Fitting a minibinder to a Nonomuraea nucleoside-triphosphatase

An arginine on a helix at one edge of the site offers a binder two kinds of chemistry: a positively charged tip and a long, greasy stem. It belongs to our target, a nucleoside-triphosphatase from Nonomuraea, and the binder facing it has 75 residues. Every structure here is computed, and every effect comes from rating a predicted interface, not from measurement.

The target sequence, possibly a single domain, is: MLTAPPRTGKTTVVRRLAELLRAADVPVRGFLSDEVREHGRRAGFTVEEFGGRKAVMAHVSWVTGPRIGRYGVNVPAFERVALPAIDRALTTKGAVALIDEIGPMELLSPAFLPRCLTLFEAGVPVVATIHQRSHPAVRSRIEAELITVTPRNRDDLPETLRRLLTA

The starting binder is: MITKEDALKISKELVLKKLKIKESQIPNMFAVVHKLPDGSFLVTIAISLNKDEHYAFMILLDKNGKPLYFEEWDE

Predicted structure:
Amino acid sequence: MLTAPPRTGKTTVVRRLAELLRAADVPVRGFLSDEVREHGRRAGFTVEEFGGRKAVMAHVSWVTGPRIGRYGVNVPAFERVALPAIDRALTTKGAVALIDEIGPMELLSPAFLPRCLTLFEAGVPVVATIHQRSHPAVRSRIEAELITVTPRNRDDLPETLRRLLTA
Amino acid sequence: MITKEDALKISKELVLKKLKIKESQIPNMFAVVHKLPDGSFLVTIAISLNKDEHYAFMILLDKNGKPLYFEEWDE
Repeated sequence: MLTAPPRTGKTTVVRRLAELLRAADVPVRGFLSDEVREHGRRAGFTVEEFGGRKAVMAHVSWVTGPRIGRYGVNVPAFERVALPAIDRALTTKGAVALIDEIGPMELLSPAFLPRCLTLFEAGVPVVATIHQRSHPAVRSRIEAELITVTPRNRDDLPETLRRLLTA
Repeated sequence: MITKEDALKISKELVLKKLKIKESQIPNMFAVVHKLPDGSFLVTIAISLNKDEHYAFMILLDKNGKPLYFEEWDE
């Protein structure tokens, strides 16, 4: 698992890793999060399956349903993208699963964490990012190695991880 | 050992105590309980008191309901 302070480059490491794996003809499955920006300000977040669907999963303007910080969270929209992405990782021979992110918003889904645990137990190679605030609560419970992303290692991590995942 | 229902009850009590309010004062609550492989419980609780007041908490309880972790998430 990868953790870092906000804006240290966890998603960038995951994107670079995906590029390296695809260049090596390794199937990549899973999903990424990204920002929604409106008028130069962060207004929400998206979830996007590799080679698949994208949805807005959180937005400041959403006033119904659960909220994390200033963002309303559309749990069904997240699940419609993330759960099939995990399922495709389980059924694709030789796939590596990249999961960005296991965090407070994603954990509002009652199905997400059980599906991730199934993926981990199935022996699929997985790299997941975890929100820095939630990592003490979940790391030892998920039984995964923790790697802290720093400015010192972030440029080398994608190739390091590619080598580990394809050895 | 406790159940998911017990875990939710314990977690709600922690949140109500932290906020110094009664459950009847909460018009909107969203909660998810995950039982983890080691028997512990991860509980997420999101509360909206009105259009302007929102709180979210992440709680980890051991298999017997002892709080191991309690964090208010604010961004």

That arginine is Arg141. Nearby lie the target's Leu107, Leu108 and Pro104, with Pro66 and Ile68 in a loop and Arg133 on another helical stretch. The binder covers them with four strands and their loops. Each substitution is in the binder, and each mutant is compared with the template, the best design so far.

Is W73I an upgrade over the starting design? Yes, it is predicted to be. Binder Trp73, in the loop after the fourth strand, rests against the target's Pro104 and Arg133. Isoleucine keeps Pro104 and exchanges Arg133 for Ile68, while binder Tyr69 picks up target Pro136. A compact aliphatic side chain plausibly suits this nonpolar spot better than a broad ring. The mutant becomes the template.

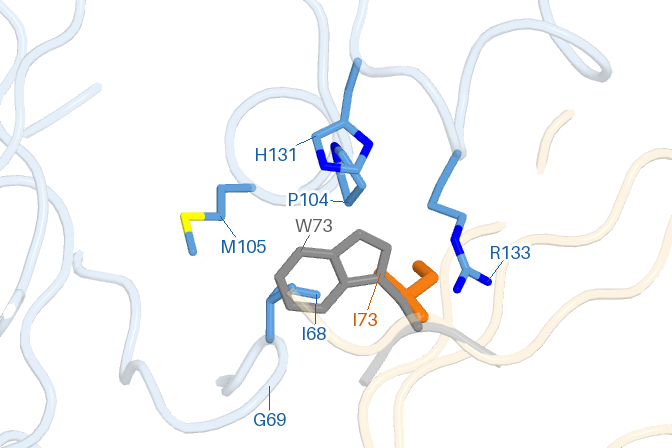
W73I near target Ile68, Pro104 and Arg133, with the old side chain gray, the new one orange and target residues blue. Dashes in these pictures mark polar contacts in a single prediction; the text counts only contacts that most of the models share.

Is the T44V mutant a weaker or stronger partner for the target? Stronger, the prediction suggests. Thr44, on the binder's second strand, touches target Leu108, and valine reaches Leu107 as well. The shape hardly changes, but a methyl replaces a hydroxyl, which probably makes a better neighbor for leucines. Val44 joins the template.

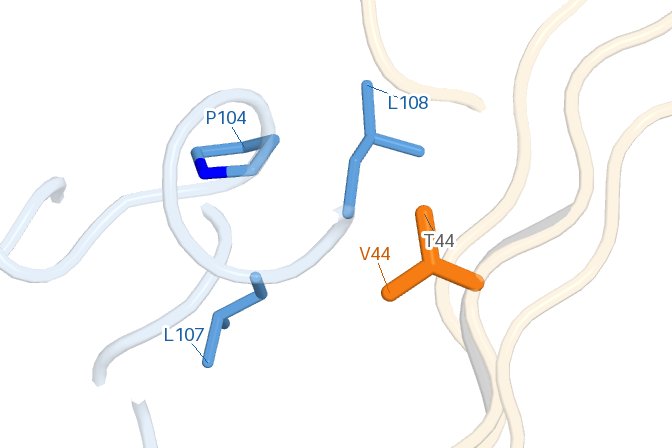
T44V beside target Pro104, Leu107 and Leu108.

In which direction does K51P shift affinity? In neither; predicted affinity is about unchanged. This binder loop position has no lasting contact with the target as lysine or as proline. Proline can stiffen a loop, but no benefit shows here, and the template keeps Lys51.

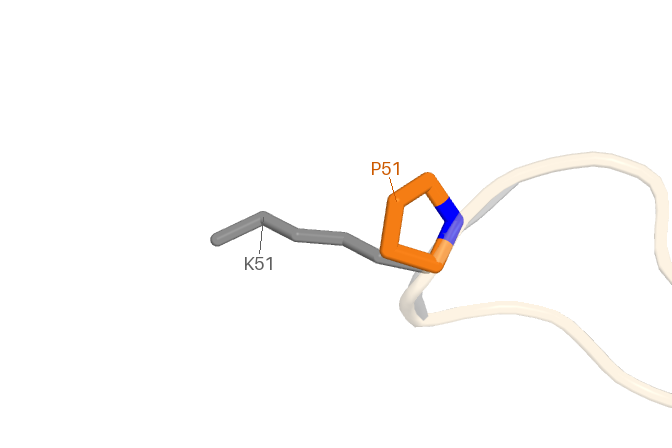
K51P, with no target residue near enough to draw.

Does D6E help, hurt or make no difference? It is neutral in the model. Position 6, in the binder's first helix, makes no steady target contact with either acid, and the substitution merely lengthens the side chain by one carbon. Asp6 stays.

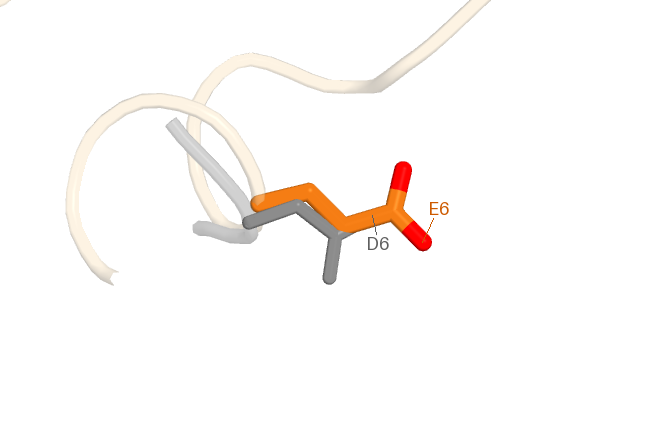
D6E, with no target residue in range.

Does I73N improve on the template? No, it is a predicted downgrade. Asparagine still touches the target's Pro104 but lets go of Ile68. Binder Met58 and Tyr69 gain contacts with target Leu107 and Ala137, evidently too little to compensate. The likely trouble is a polar amide in nonpolar surroundings with no hydrogen bond to show for it. Ile73 remains.

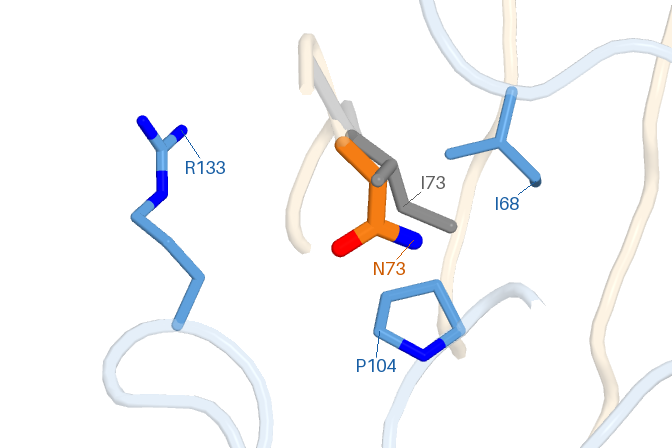
I73N with target Ile68, Pro104 and Arg133.

Does I73H, then, make a weaker or stronger partner? Apparently neither, by the computation. Histidine also loses the target's Ile68, but it lies against Pro104 and Arg133 and hydrogen bonds to Ser134. Meanwhile binder Ala56 takes up Ile68, Tyr69 meets target Ala137, and the backbone of Glu75 bonds to target His131. These gains may repay the loss in a way that asparagine's do not. The template is unchanged.

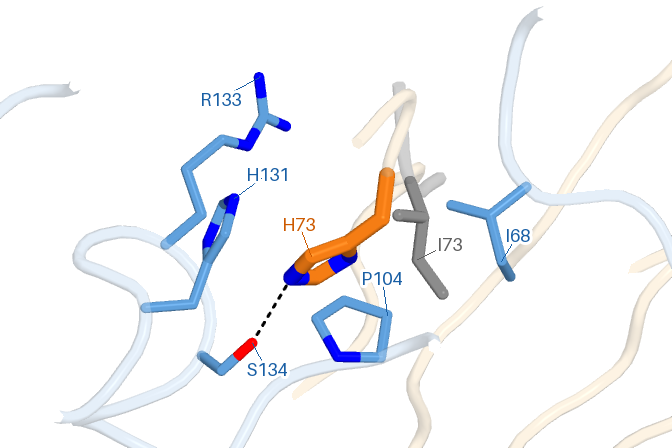
I73H among target Ile68, Pro104, His131, Arg133 and Ser134.

Which way does I73L move affinity? Neither way, as modelled. Leucine touches the target's Ile68 and Pro104 just as isoleucine does, suggesting that size and greasiness count for more here than where the side chain branches. We keep isoleucine.

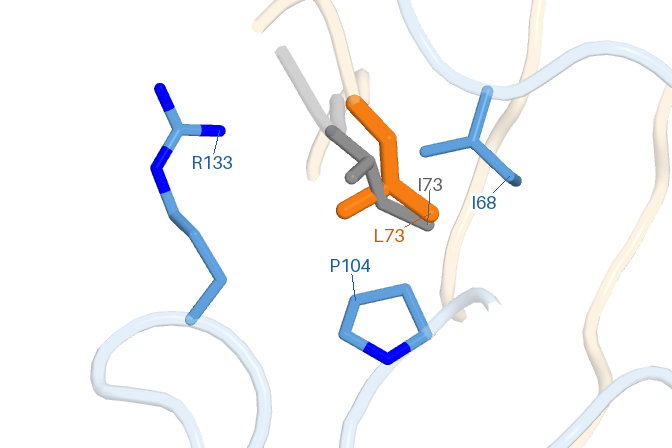
I73L next to target Ile68, Pro104 and Arg133.

How would you rate L36A: helpful, harmful or neutral? It is predicted to hurt. Leu36, on the binder's first strand, leans on target Arg141, which alanine only grazes. The binder's Asp38 also loses its salt bridge to that arginine, Ser40 loses its hydrogen bond to it, and Pro37 leaves target Leu117. New contacts from binder His34 and Met58 do not make up for this. Leucine probably holds the arginine's stem so that its tip can meet polar partners, and it stays in the template.

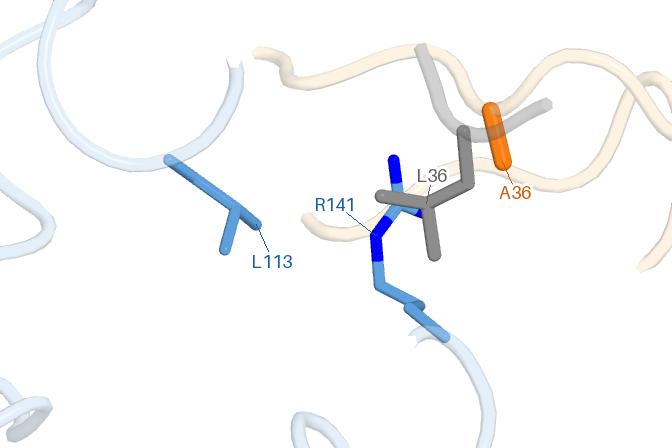
L36A with target Leu113 and Arg141.

Is E75L an upgrade? No, the model calls it a sideways move. The binder's terminal Glu75 forms a salt bridge with target Arg42, whereas leucine settles against the target's Ile68, Tyr71, Met105 and His131. Nonpolar packing seems to replace the charge pair at roughly equal value, so Glu75 is retained.

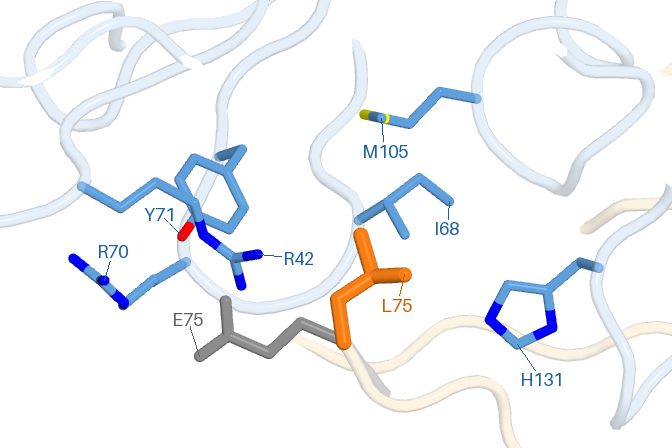
E75L near target Arg42, Ile68, Tyr71, Met105 and His131.

Is the A46V mutant a weaker or stronger partner? Its predicted binding is much the same. Ala46, on the binder's second strand, sits against target Pro66, and valine adds Arg67. However, binder Val44 loses target Leu107 and Ile73 loses target Ile68. The extra bulk may buy a local contact by easing its neighbors away. Ala46 stays.

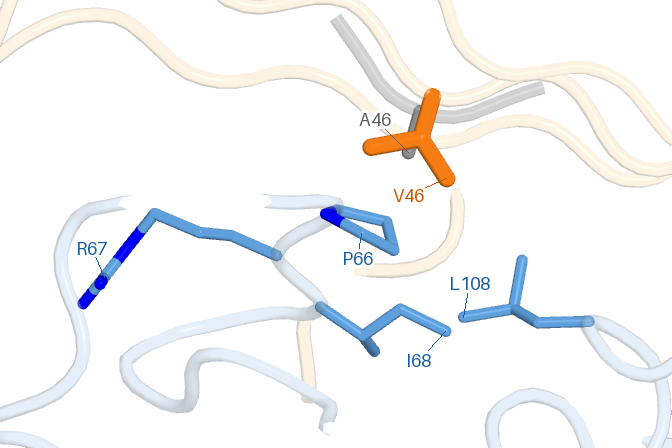
A46V beside target Pro66, Arg67, Ile68 and Leu108.

Where does F30M/H34E/E71Y send affinity? Sharply downward, in the prediction. On the binder's first strand, methionine at 30 keeps the target's Pro66 but loses Leu108. Glutamate at 34 gives up histidine's hydrogen bond to the backbone of target Leu107 and its packing with Pro110, touching Leu113 and Pro114 instead. On the fourth strand, Tyr71 packs against and hydrogen bonds to target Arg133, which Glu71 only brushes in the template.

Binder Val44 and Ala46 also slip off target Leu107 and Pro66, although Met58 gains Ala137. A loosened hold around the target's leucines is a reasonable explanation, but we cannot blame any one substitution. None is kept.

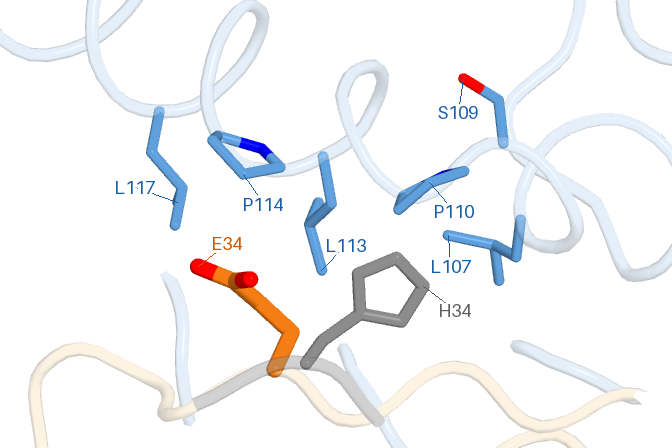
The H34E substitution with target Leu107, Pro110, Leu113 and Pro114.

Does T3N/F30Y/Y69M help, hurt or do neither? It helps, according to the model. Binder position 3, in a loop, has no steady target contact before or after. Tyr30 preserves phenylalanine's packing with the target's Pro66 and Leu108 and adds a hydrogen bond to the Leu108 backbone. Met69, on the fourth strand, keeps target Pro136 but lacks tyrosine's bond to the Arg133 backbone. Binder Asp38 and Leu42 gain packing with target Arg141 and Ala137, respectively.

The new hydroxyl at 30 is an attractive explanation, since it adds a bond without sacrificing the ring, but it is never tested alone. All three substitutions enter the template.

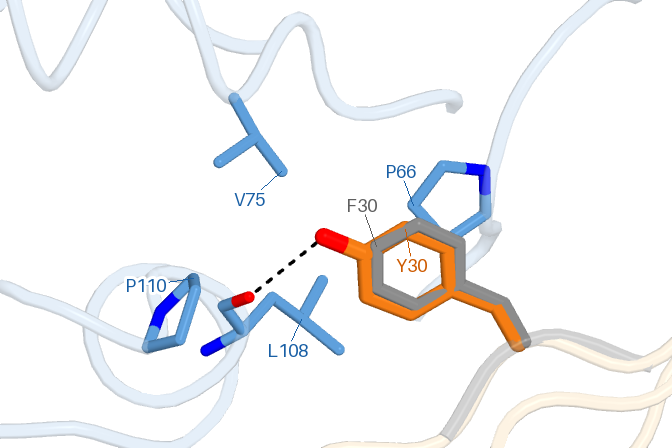
The F30Y substitution with target Pro66, Val75, Leu108 and Pro110.

Is A46Y/M58L/I73W an upgrade? No, it is a large predicted downgrade. Binder Tyr46 spreads over the target's Gly65, Pro66 and Arg67 and hydrogen bonds to the Gly65 backbone. On the third strand, Met58 packs against target Pro104 and Ser134, while leucine loses Pro104 and barely reaches Ser134 and Arg133. Trp73 keeps the target's Ile68 and Pro104 and adds Arg133, and binder Leu42 shifts from target Ala137 to Leu107.

The added contacts do not explain so large a drop. Perhaps the big rings disturb the fit while the shorter leucine leaves a gap, but their effects cannot be separated. The template stands.

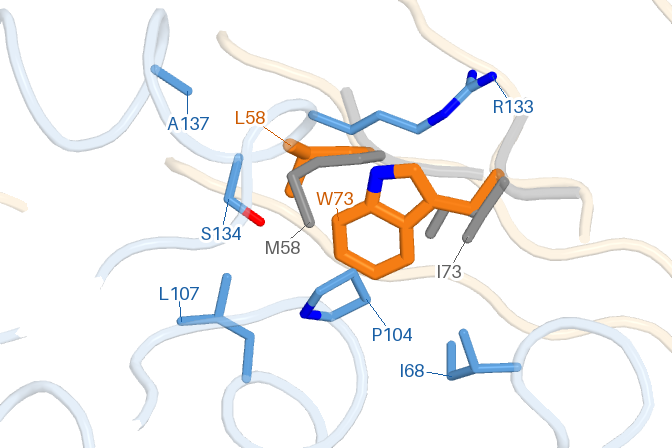
I73W and M58L with target Ile68, Pro104, Arg133 and Ser134.

Is the V15I/K18Y/D74H/E75M mutant a weaker or stronger partner? Stronger, the computation indicates. Positions 15 and 18, in the binder's first helix, make no steady target contact in either form. In the terminal loop, His74 gives up aspartate's salt bridge with target Arg133 and finds no lasting replacement. Met75 nestles against the target's Ile68 and Met105, where glutamate in this template only skims Ile68 through Tyr71.

Methionine's packing may contribute, but leucine at 75 was neutral earlier, so greasiness alone is an incomplete explanation, and the helix substitutions could act indirectly. All four are carried forward.

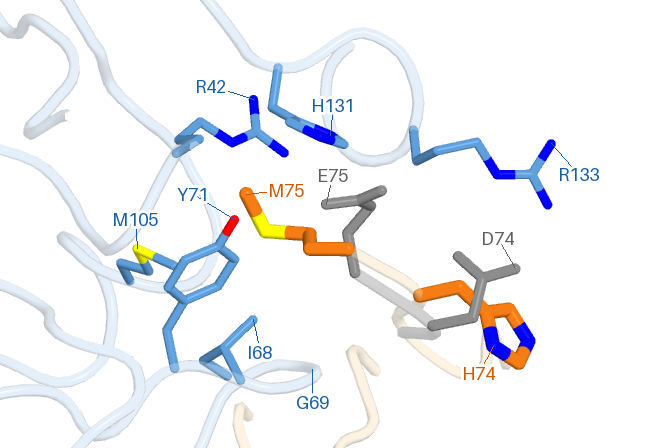
E75M and D74H near target Arg42, Ile68, Met105 and Arg133.

On this new template, which way does D6E shift affinity? Again neither way, as predicted by the model. Neither acid holds a contact with the target from the binder's helix, and Asp6 stays.

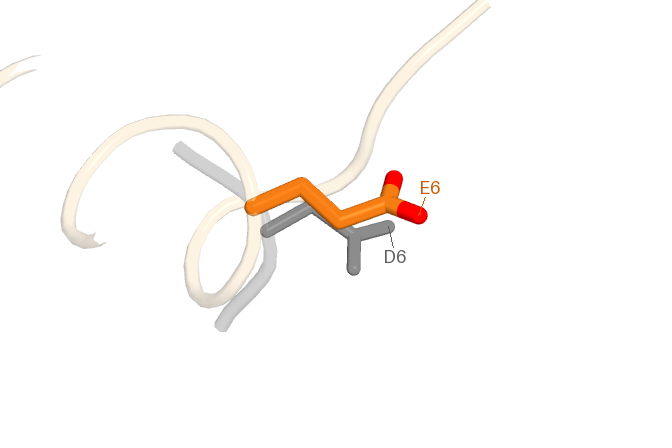
D6E on this template, with no target residue close enough to show.

The best design overall is therefore T3N/V15I/K18Y/F30Y/T44V/Y69M/W73I/D74H/E75M. It is predicted to bind far better than the start, with a confidently modelled interface.

Its sequence is: MINKEDALKISKELILKYLKIKESQIPNMYAVVHKLPDGSFLVVIAISLNKDEHYAFMILLDKNGKPLMFEEIHM

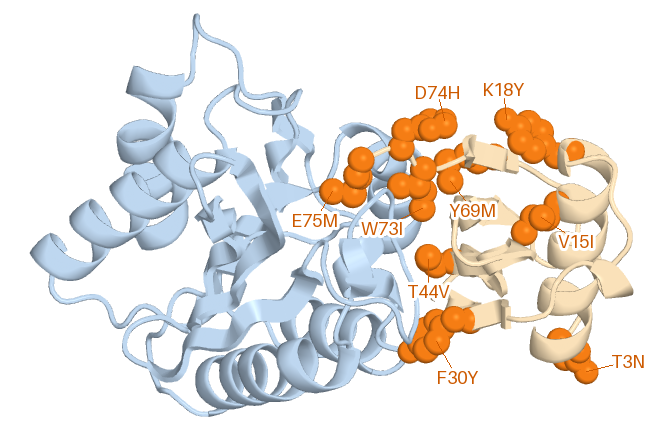
The final complex, with the target pale blue, the binder pale orange and side chains that differ from the start as orange spheres.

So what does this target want? The predictions favor nonpolar cover for its Pro66, Leu107, Leu108 and Pro110, supplied by the binder's Val32, Val44, a small residue at 46, and Tyr30 and His34, whose rings also hydrogen bond to the target backbone. At target Arg141 they favor a leucine at binder position 36 along the stem, with Asp38 and Ser40 as polar partners. Target Ile68 and Pro104 suit isoleucine or leucine at binder position 73, with histidine tolerated. The best design also sets Met58 against target Pro104 and Ser134, Met75 against Ile68 and Met105, and Glu71 against Arg133, though none is shown to help by itself.

The predictions argue against trimming binder Leu36 to alanine, against asparagine or tryptophan at 73, and against the combinations that strip the rings from 30 and 34 or add large ones at 46 and 73. Extra contacts alone are no promise of better predicted binding, especially when neighboring residues lose theirs.